# Mutating a minibinder against a bacterial TipAS domain

The target is a bacterial TipAS antibiotic-recognition domain-containing protein, and the binder is an 85-residue minibinder.

Target sequence: MSDPKYKRYVTEMFERNREKMMKFMLLNQDYGKDKKGLKEQFDQEGKEIQEIVEEWMGRLCKQMEKGQNGSYSGKLADKFLQEVVKYFTYYHEIGIQFKKGR

Starting binder: MSKKTKLRILLKRLKRYLRILEKFLAGGRSIEEIVEEELEKEEDEEESEEEVEEEVELLKKVGESSPAMVIFVLAALIVRVLESA

The two are predicted to dock like this:
Amino acid sequence: MSDPKYKRYVTEMFERNREKMMKFMLLNQDYGKDKKGLKEQFDQEGKEIQEIVEEWMGRLCKQMEKGQNGSYSGKLADKFLQEVVKYFTYYHEIGIQFKKGR
Amino acid sequence: MSKKTKLRILLKRLKRYLRILEKFLAGGRSIEEIVEEELEKEEDEEESEEEVEEEVELLKKVGESSPAMVIFVLAALIVRVLESA
Repeated sequence: MSDPKYKRYVTEMFERNREKMMKFMLLNQDYGKDKKGLKEQFDQEGKEIQEIVEEWMGRLCKQMEKGQNGSYSGKLADKFLQEVVKYFTYYHEIGIQFKKGR
Repeated sequence: MSKKTKLRILLKRLKRYLRILEKFLAGGRSIEEIVEEELEKEEDEEESEEEVEEEVELLKKVGESSPAMVIFVLAALIVRVLESA
């Protein structure tokens, strides 16, 4: 019925960071078409996105695990990231160098 | 292709996104239903099927999530068209 808290956190993260999130969403689509040409820009802009995503994921996990001295829940973090990847398909490729047998 | 053709295609996309946004904001219809209706109205041989399919898939995927994200994605697509012109 209502959205789970992790989905609402993703929406709020996007709304609070509209310009950066819109820009990266479009770059992510373009990156999928030309990874070689856009890798440097993708990693540079993606680094800021990772910082924002990790901040919001941390807020979510801390609120849900208050009695665990701020430890993150691995399952909750995974659900949050699964939602993020819907919009940033190549999120896990940020900052990753792919060596093609060289 | 010619700059006139590219601009014509961009204008068609802009109009399509604005109509989708308007109908979605009016309420009562799913984003999937609205998108399918709008794509049936206009066919263009010079518009890339791959690009249209990518946009449709993104909108449908987001429509399963929340209305706020549908609006967010439409706004991003509109900005892309405006920056391309």

The site is mostly helical. The target offers hydrophobic surface at Phe14, Met21, Met22, Met25, Leu26 and Tyr87, along with charged residues such as Arg18, Asp30 and Lys86. The binder meets it with helices 3 and 4.

All structures and binding effects here are inferred by computation, not observed in experiments. Each mutant is made from, and compared with, the best design so far, called the template.

## Val73 to Asn

Binder Val73, on helix 4, rests against target Met25. Does Asn improve, impair or maintain binding?

It likely impairs it. The model cannot place this mutant reliably, but a polar amide is plausibly a poor partner for a greasy methionine.

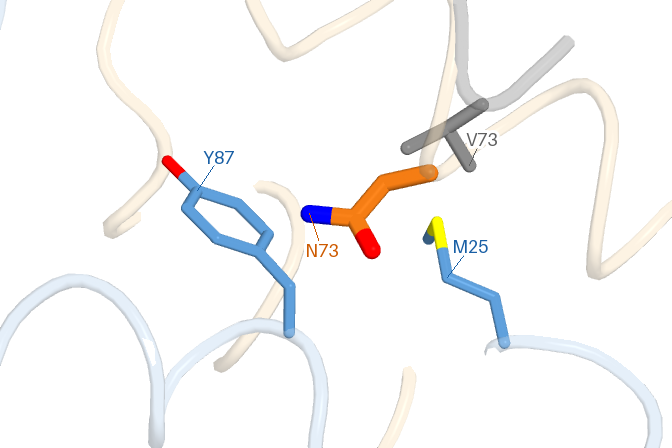
Val73 to Asn, with the old side chain in gray, the new one in orange, and target Met25 and Tyr87 in blue. The close-ups each come from a single predicted structure, whose polar contacts are dashed; the description keeps to bonds found in a majority of the models.

## Ala76 to Arg

Binder Ala76, a turn further along, sits against target Met22. Is Arg bad news for binding?

Yes, predicted binding is far worse. No dependable bound structure emerges, though a long, positive side chain may fit badly on a surface that already carries target Arg18.

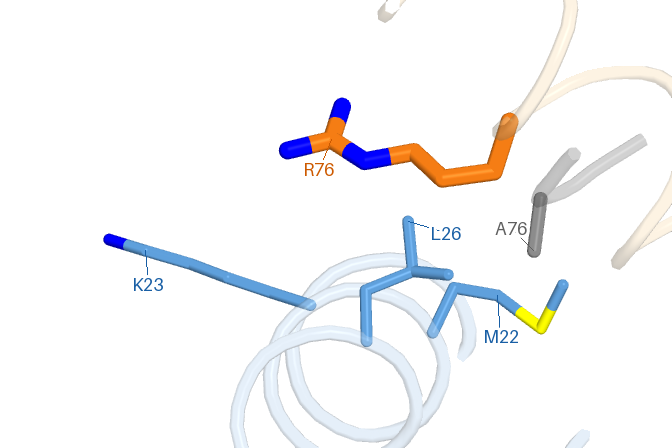
Ala76 to Arg, near target Met22, Lys23 and Leu26.

## Met69 to Gln

Binder Met69, on helix 4, nestles among target Thr11, Phe14 and Tyr87. Would you regret ordering Gln here?

Probably, since predicted binding gets worse. The new contacts are uncertain, but Gln is close to Met in size, which suggests that polarity is the problem beside these aromatic rings.

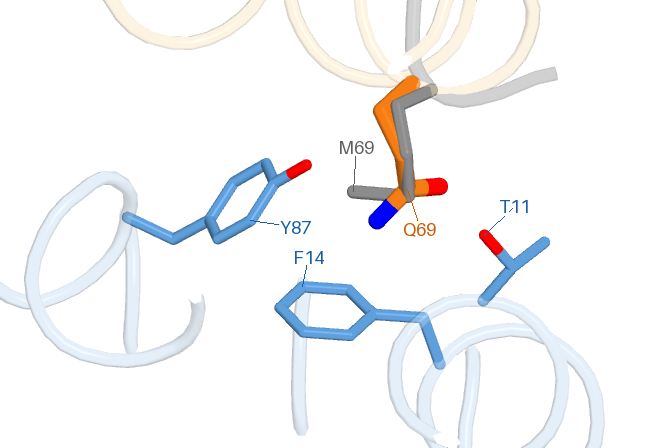
Met69 to Gln, with target Thr11, Phe14 and Tyr87.

## Ala75 to Glu

Binder Ala75, on helix 4, only grazes target Arg18 and Met22. Will Glu let the binder engage more strongly?

Yes, in the prediction. Glu75 forms a salt bridge with target Arg18, apparently supplying the reach and negative charge that Ala lacks. This mutant becomes the template.

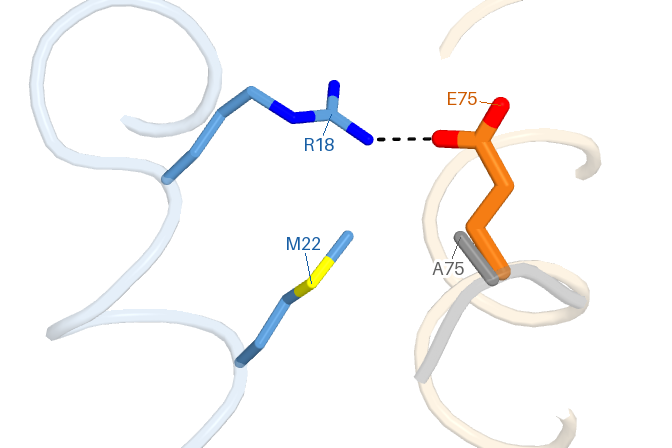
Ala75 to Glu, beside target Arg18 and Met22.

## Met69 to Tyr

Binder Met69 still contacts target Thr11, Phe14 and Tyr87. Should Tyr strengthen binding, weaken it or leave it alone?

It is expected to weaken it greatly. There is no trustworthy structure to inspect, but a rigid ring may not fit where flexible Met does.

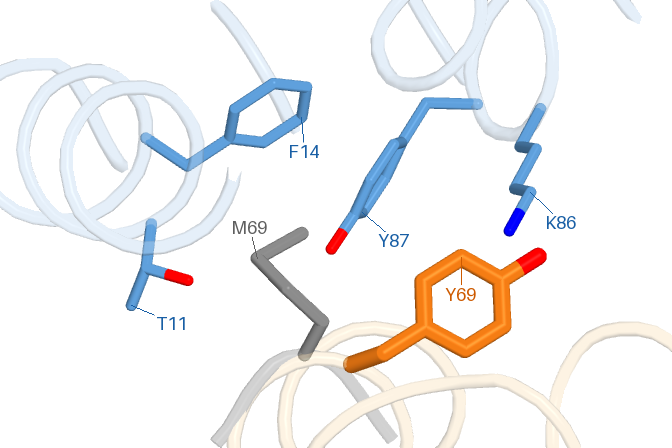
Met69 to Tyr, among target Thr11, Phe14, Lys86 and Tyr87.

## Arg80 to Val

Binder Arg80, on helix 4, lies against target Leu26, hydrogen-bonds to its backbone and forms a salt bridge with target Asp30. Does Val spell trouble?

Yes, modelled binding falls sharply, and the binder's placement becomes uncertain. A short hydrocarbon can make neither polar interaction, which probably accounts for the drop.

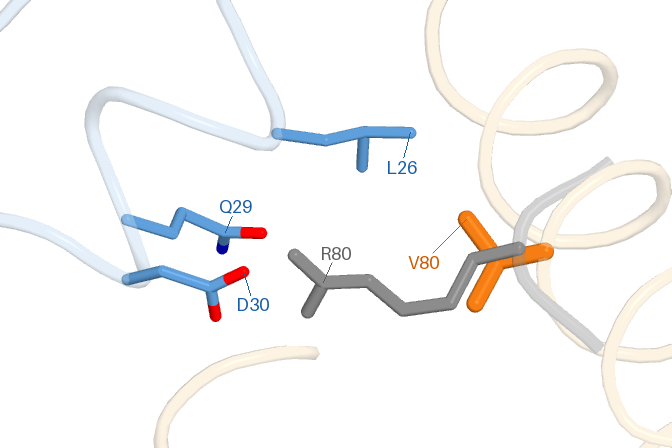
Arg80 to Val, near target Leu26, Gln29 and Asp30.

## Ala76 to Val

The methyl group of binder Ala76 touches target Met22. Is Val an order you would regret?

Not really, as predicted binding is about the same. Val76 reaches target Met22, Met25 and Leu26, and binder Arg80 gains a hydrogen bond to target Gln29. The added contacts bring no clear benefit, so the template keeps Ala76.

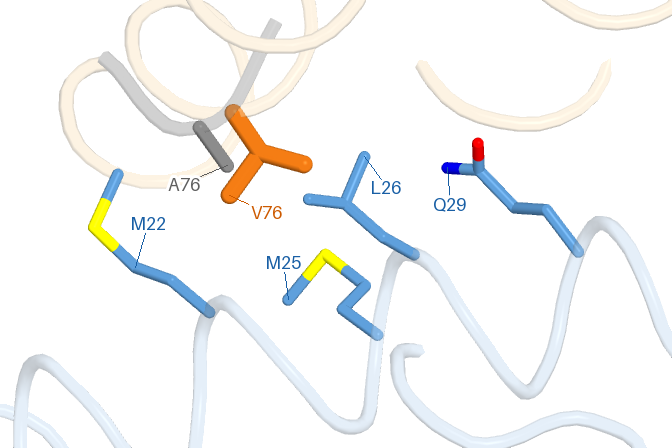
Ala76 to Val, with target Met22, Met25, Leu26 and Gln29.

## Val62 to Ala

Binder Val62, on helix 3, leans on target Tyr87. Will Ala give a tighter grip?

Yes, the computed grip is tighter. Ala62 hardly reaches Tyr87, but binder Leu58 now meets that ring. The backbone of binder Glu64 gains a hydrogen bond to target Lys7, while binder Lys61 loses one to target Thr89. A smaller side chain may let the helix settle better, and Ala62 joins the template.

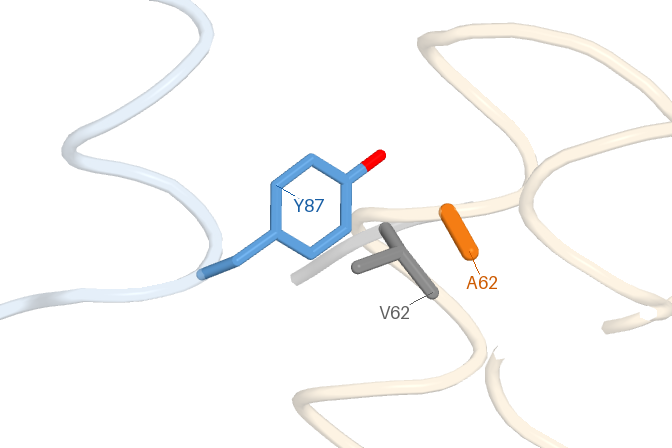
Val62 to Ala, beside target Tyr87.

## Glu83 to Arg

The binder's own Glu83, on helix 4, makes no lasting contact with the target. Does Arg help, hurt or preserve binding?

It likely preserves it. Elsewhere, binder Arg80 gains a hydrogen bond to target Gln29, and binder Glu54 stops packing against target Lys33. Arg83 finds no steady partner either, presumably why the charge reversal matters little. Glu83 stays.

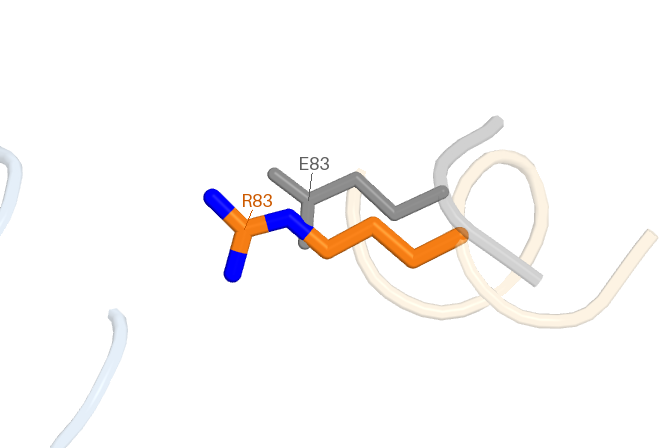
Binder Glu83 to Arg, with no target residue near enough to draw.

## Met69 to Tyr, alongside Ala62

With Ala62 in place, binder Met69 remains against target Thr11, Phe14 and Tyr87. Is Tyr bad news in this setting?

Yes, predicted binding is again far worse, with no reliable bound arrangement. Trimming position 62 does not seem to make room for the ring.

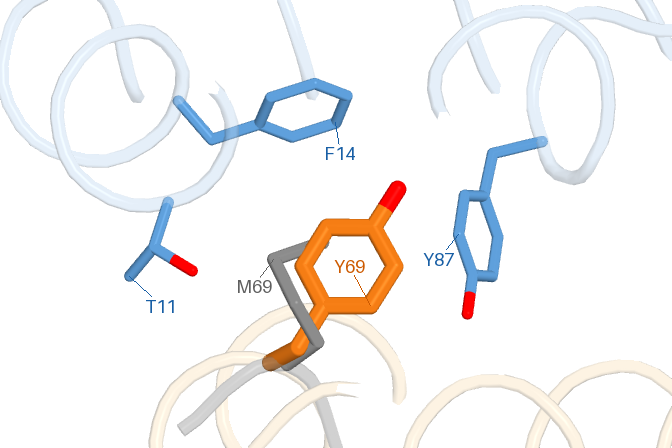
Met69 to Tyr, with target Thr11, Phe14 and Tyr87.

## Ala62 to Ile

Binder Ala62 just brushes target Tyr87. Would you be sorry to order Ile?

Probably, because modelled binding weakens. Ile62 presses on Tyr87 and binder Lys61 regains target Thr89, but binder Leu58 loses target Met25 and Tyr87, and binder Glu64 loses its bond to target Lys7. Bulk here seems to cost the neighbors their contacts.

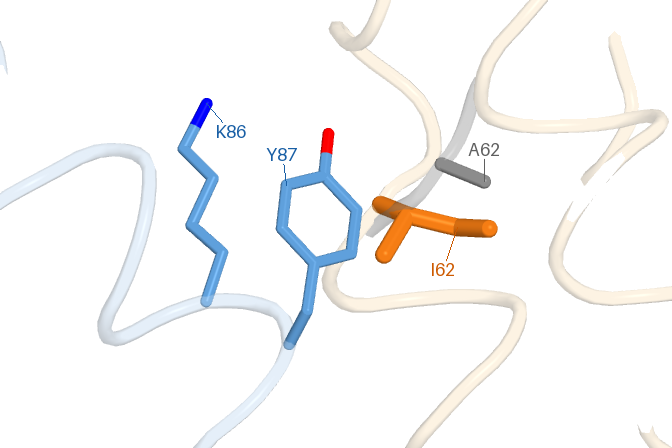
Ala62 to Ile, near target Lys86 and Tyr87.

## Ala76 to Glu

Binder Ala76 still rests on target Met22. Will Glu make the binder hold on more strongly?

No, it is predicted to hold about as strongly. Glu76 keeps the Met22 contact and forms a salt bridge with target Arg18. Losses elsewhere, including binder Leu58 against target Tyr87, may offset that gain. The template is unchanged.

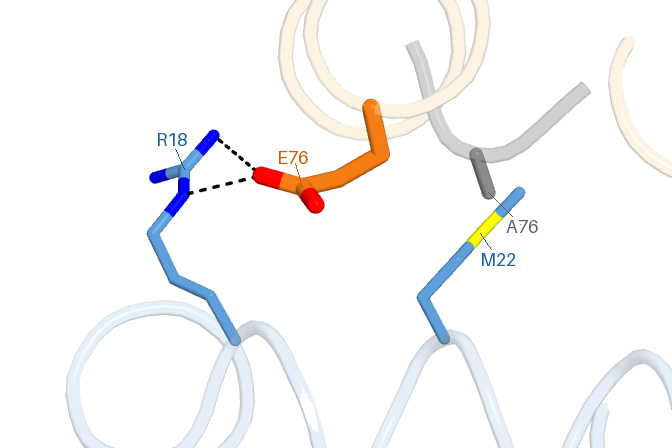
Ala76 to Glu, beside target Arg18 and Met22.

## Leu77 to Gln

Binder Leu77, on helix 4, only skims target Leu26. Does Gln improve, impair or maintain binding?

It likely maintains it. Gln77 lightly touches target Leu26 and Gln29, while other contacts come and go. The position seems peripheral enough to tolerate an amide, and the template keeps Leu77.

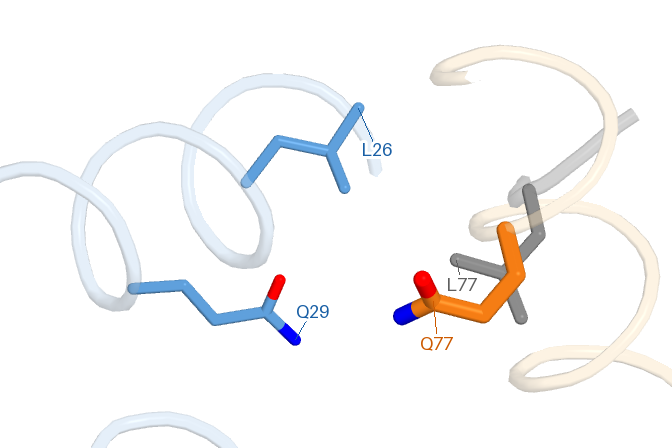
Leu77 to Gln, near target Leu26 and Gln29.

## Ala76 to Val, alongside Ala62

Binder Ala76 contacts target Met22, now in a template carrying Ala62. Is Val bad news for binding?

No, the prediction is good news. Val76 again spans target Met22, Met25 and Leu26, although binder Leu58 and Val73 leave Met25. Binder Ser66 and Arg80 gain hydrogen bonds to target Thr11 and Gln29, respectively.

Only Ala62 distinguishes this from the earlier Val76 mutant, so it may seat the binder where the extra hydrophobic contact pays off. Val76 enters the template.

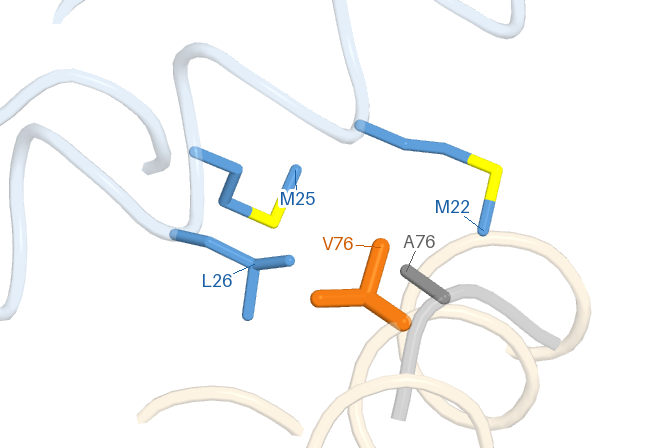
Ala76 to Val, with target Met22, Met25 and Leu26.

## Arg80 to Leu

Binder Arg80 lies along target Leu26, hydrogen-bonds to its backbone and to target Gln29, and pairs with target Asp30. Would you regret ordering Leu?

Very probably, as computed binding is far worse. Leu80 still touches Leu26 but loses the polar interactions, and binder Phe72 and Val76 lose some packing. Hydrophobic contact alone appears insufficient here.

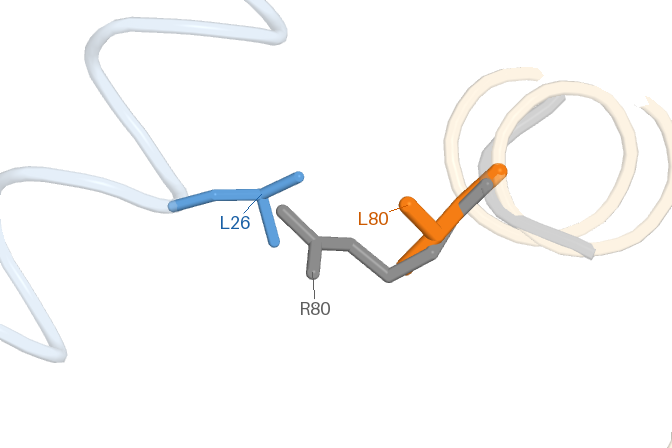
Arg80 to Leu beside target Leu26, with the old binder laid onto the new pose.

## Leu58 to Glu

Binder Leu58, on helix 3, sits against target Tyr87. Will Glu let the binder engage more strongly?

No, less strongly in the model. Glu58 has no stable target contact, and binder Lys61 comes off target Lys86. A carboxylate probably prefers water to the aromatic ring.

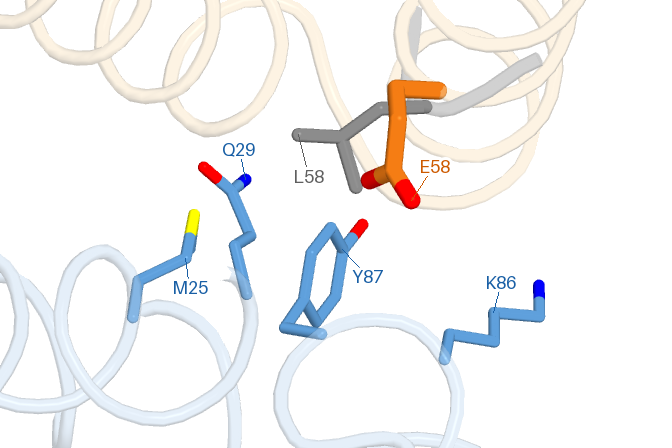
Leu58 to Glu, with target Met25, Gln29, Lys86 and Tyr87.

## Glu64 to Ile

Binder Glu64, on helix 3, forms a salt bridge with target Lys86, and its backbone hydrogen-bonds to target Lys7. Should Ile raise, lower or maintain affinity?

It is expected to lower it sharply. Ile64 scarcely touches either lysine, suggesting that this positive patch needs an acidic partner.

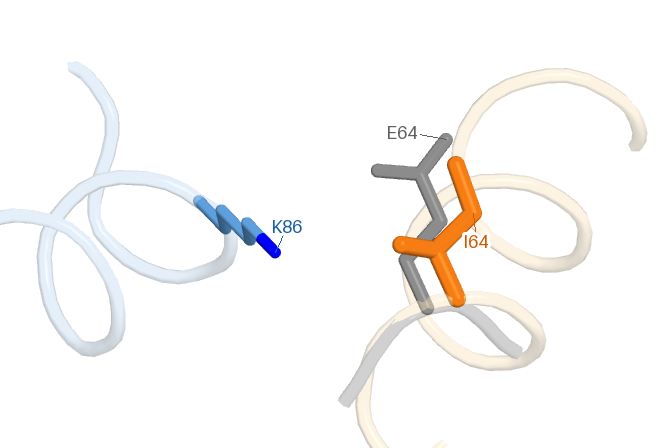
Glu64 to Ile, beside target Lys86.

## Glu75 to Tyr

Binder Glu75 pairs with target Arg18. Is Tyr unwelcome news for binding?

Yes, predicted binding is worse. Tyr75 lies against target Met22, which apparently does not repay the lost salt bridge.

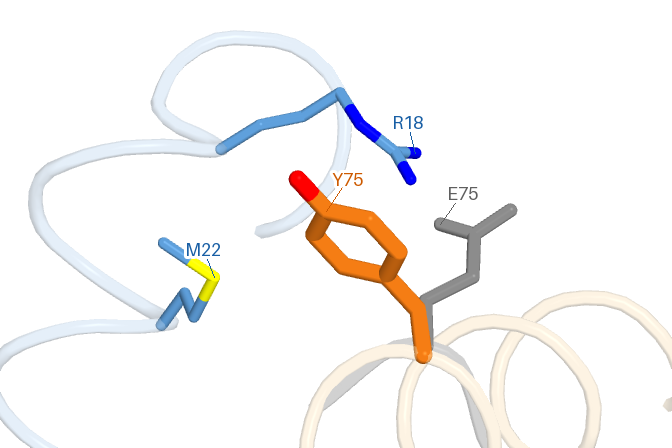
Glu75 to Tyr, near target Arg18 and Met22.

## Val62 to Ala, Ala75 to Glu and Ala76 to Val together

The best design carries these three mutations. It is predicted to bind far better than the start, with a confidently modelled interface.

Final binder: MSKKTKLRILLKRLKRYLRILEKFLAGGRSIEEIVEEELEKEEDEEESEEEVEEEVELLKKAGESSPAMVIFVLEVLIVRVLESA

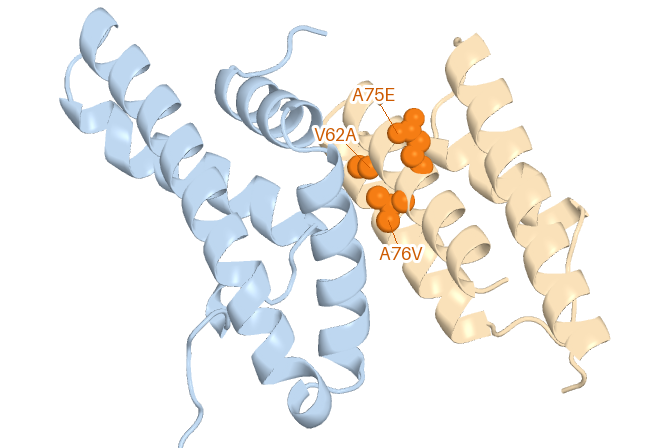
The final complex, with the target in pale blue, the binder in pale orange and the mutated side chains as orange spheres.

## What this target wants

The predictions favor a hydrophobic center on binder helix 4: flexible Met69 against target Phe14 and Tyr87, nonpolar Val73, and Val76 across target Met22, Met25 and Leu26. Binder Phe72 also spans this patch, though no mutant tests it. On helix 3, they favor hydrophobic Leu58 and a small Ala62, without which Val76 shows no clear benefit.

Around that center, they favor complementary charges: binder Glu64 with target Lys86, binder Glu75 with target Arg18, and binder Arg80 with target Asp30.

Binder positions 77 and 83 tolerate the mutations tried. The predictions argue against polar replacements at 58, 69 and 73, bulk at 62, and trading Glu75 for Tyr. The largest predicted losses come from Tyr at 69, Arg at 76, and hydrophobic replacements for Glu64 or Arg80.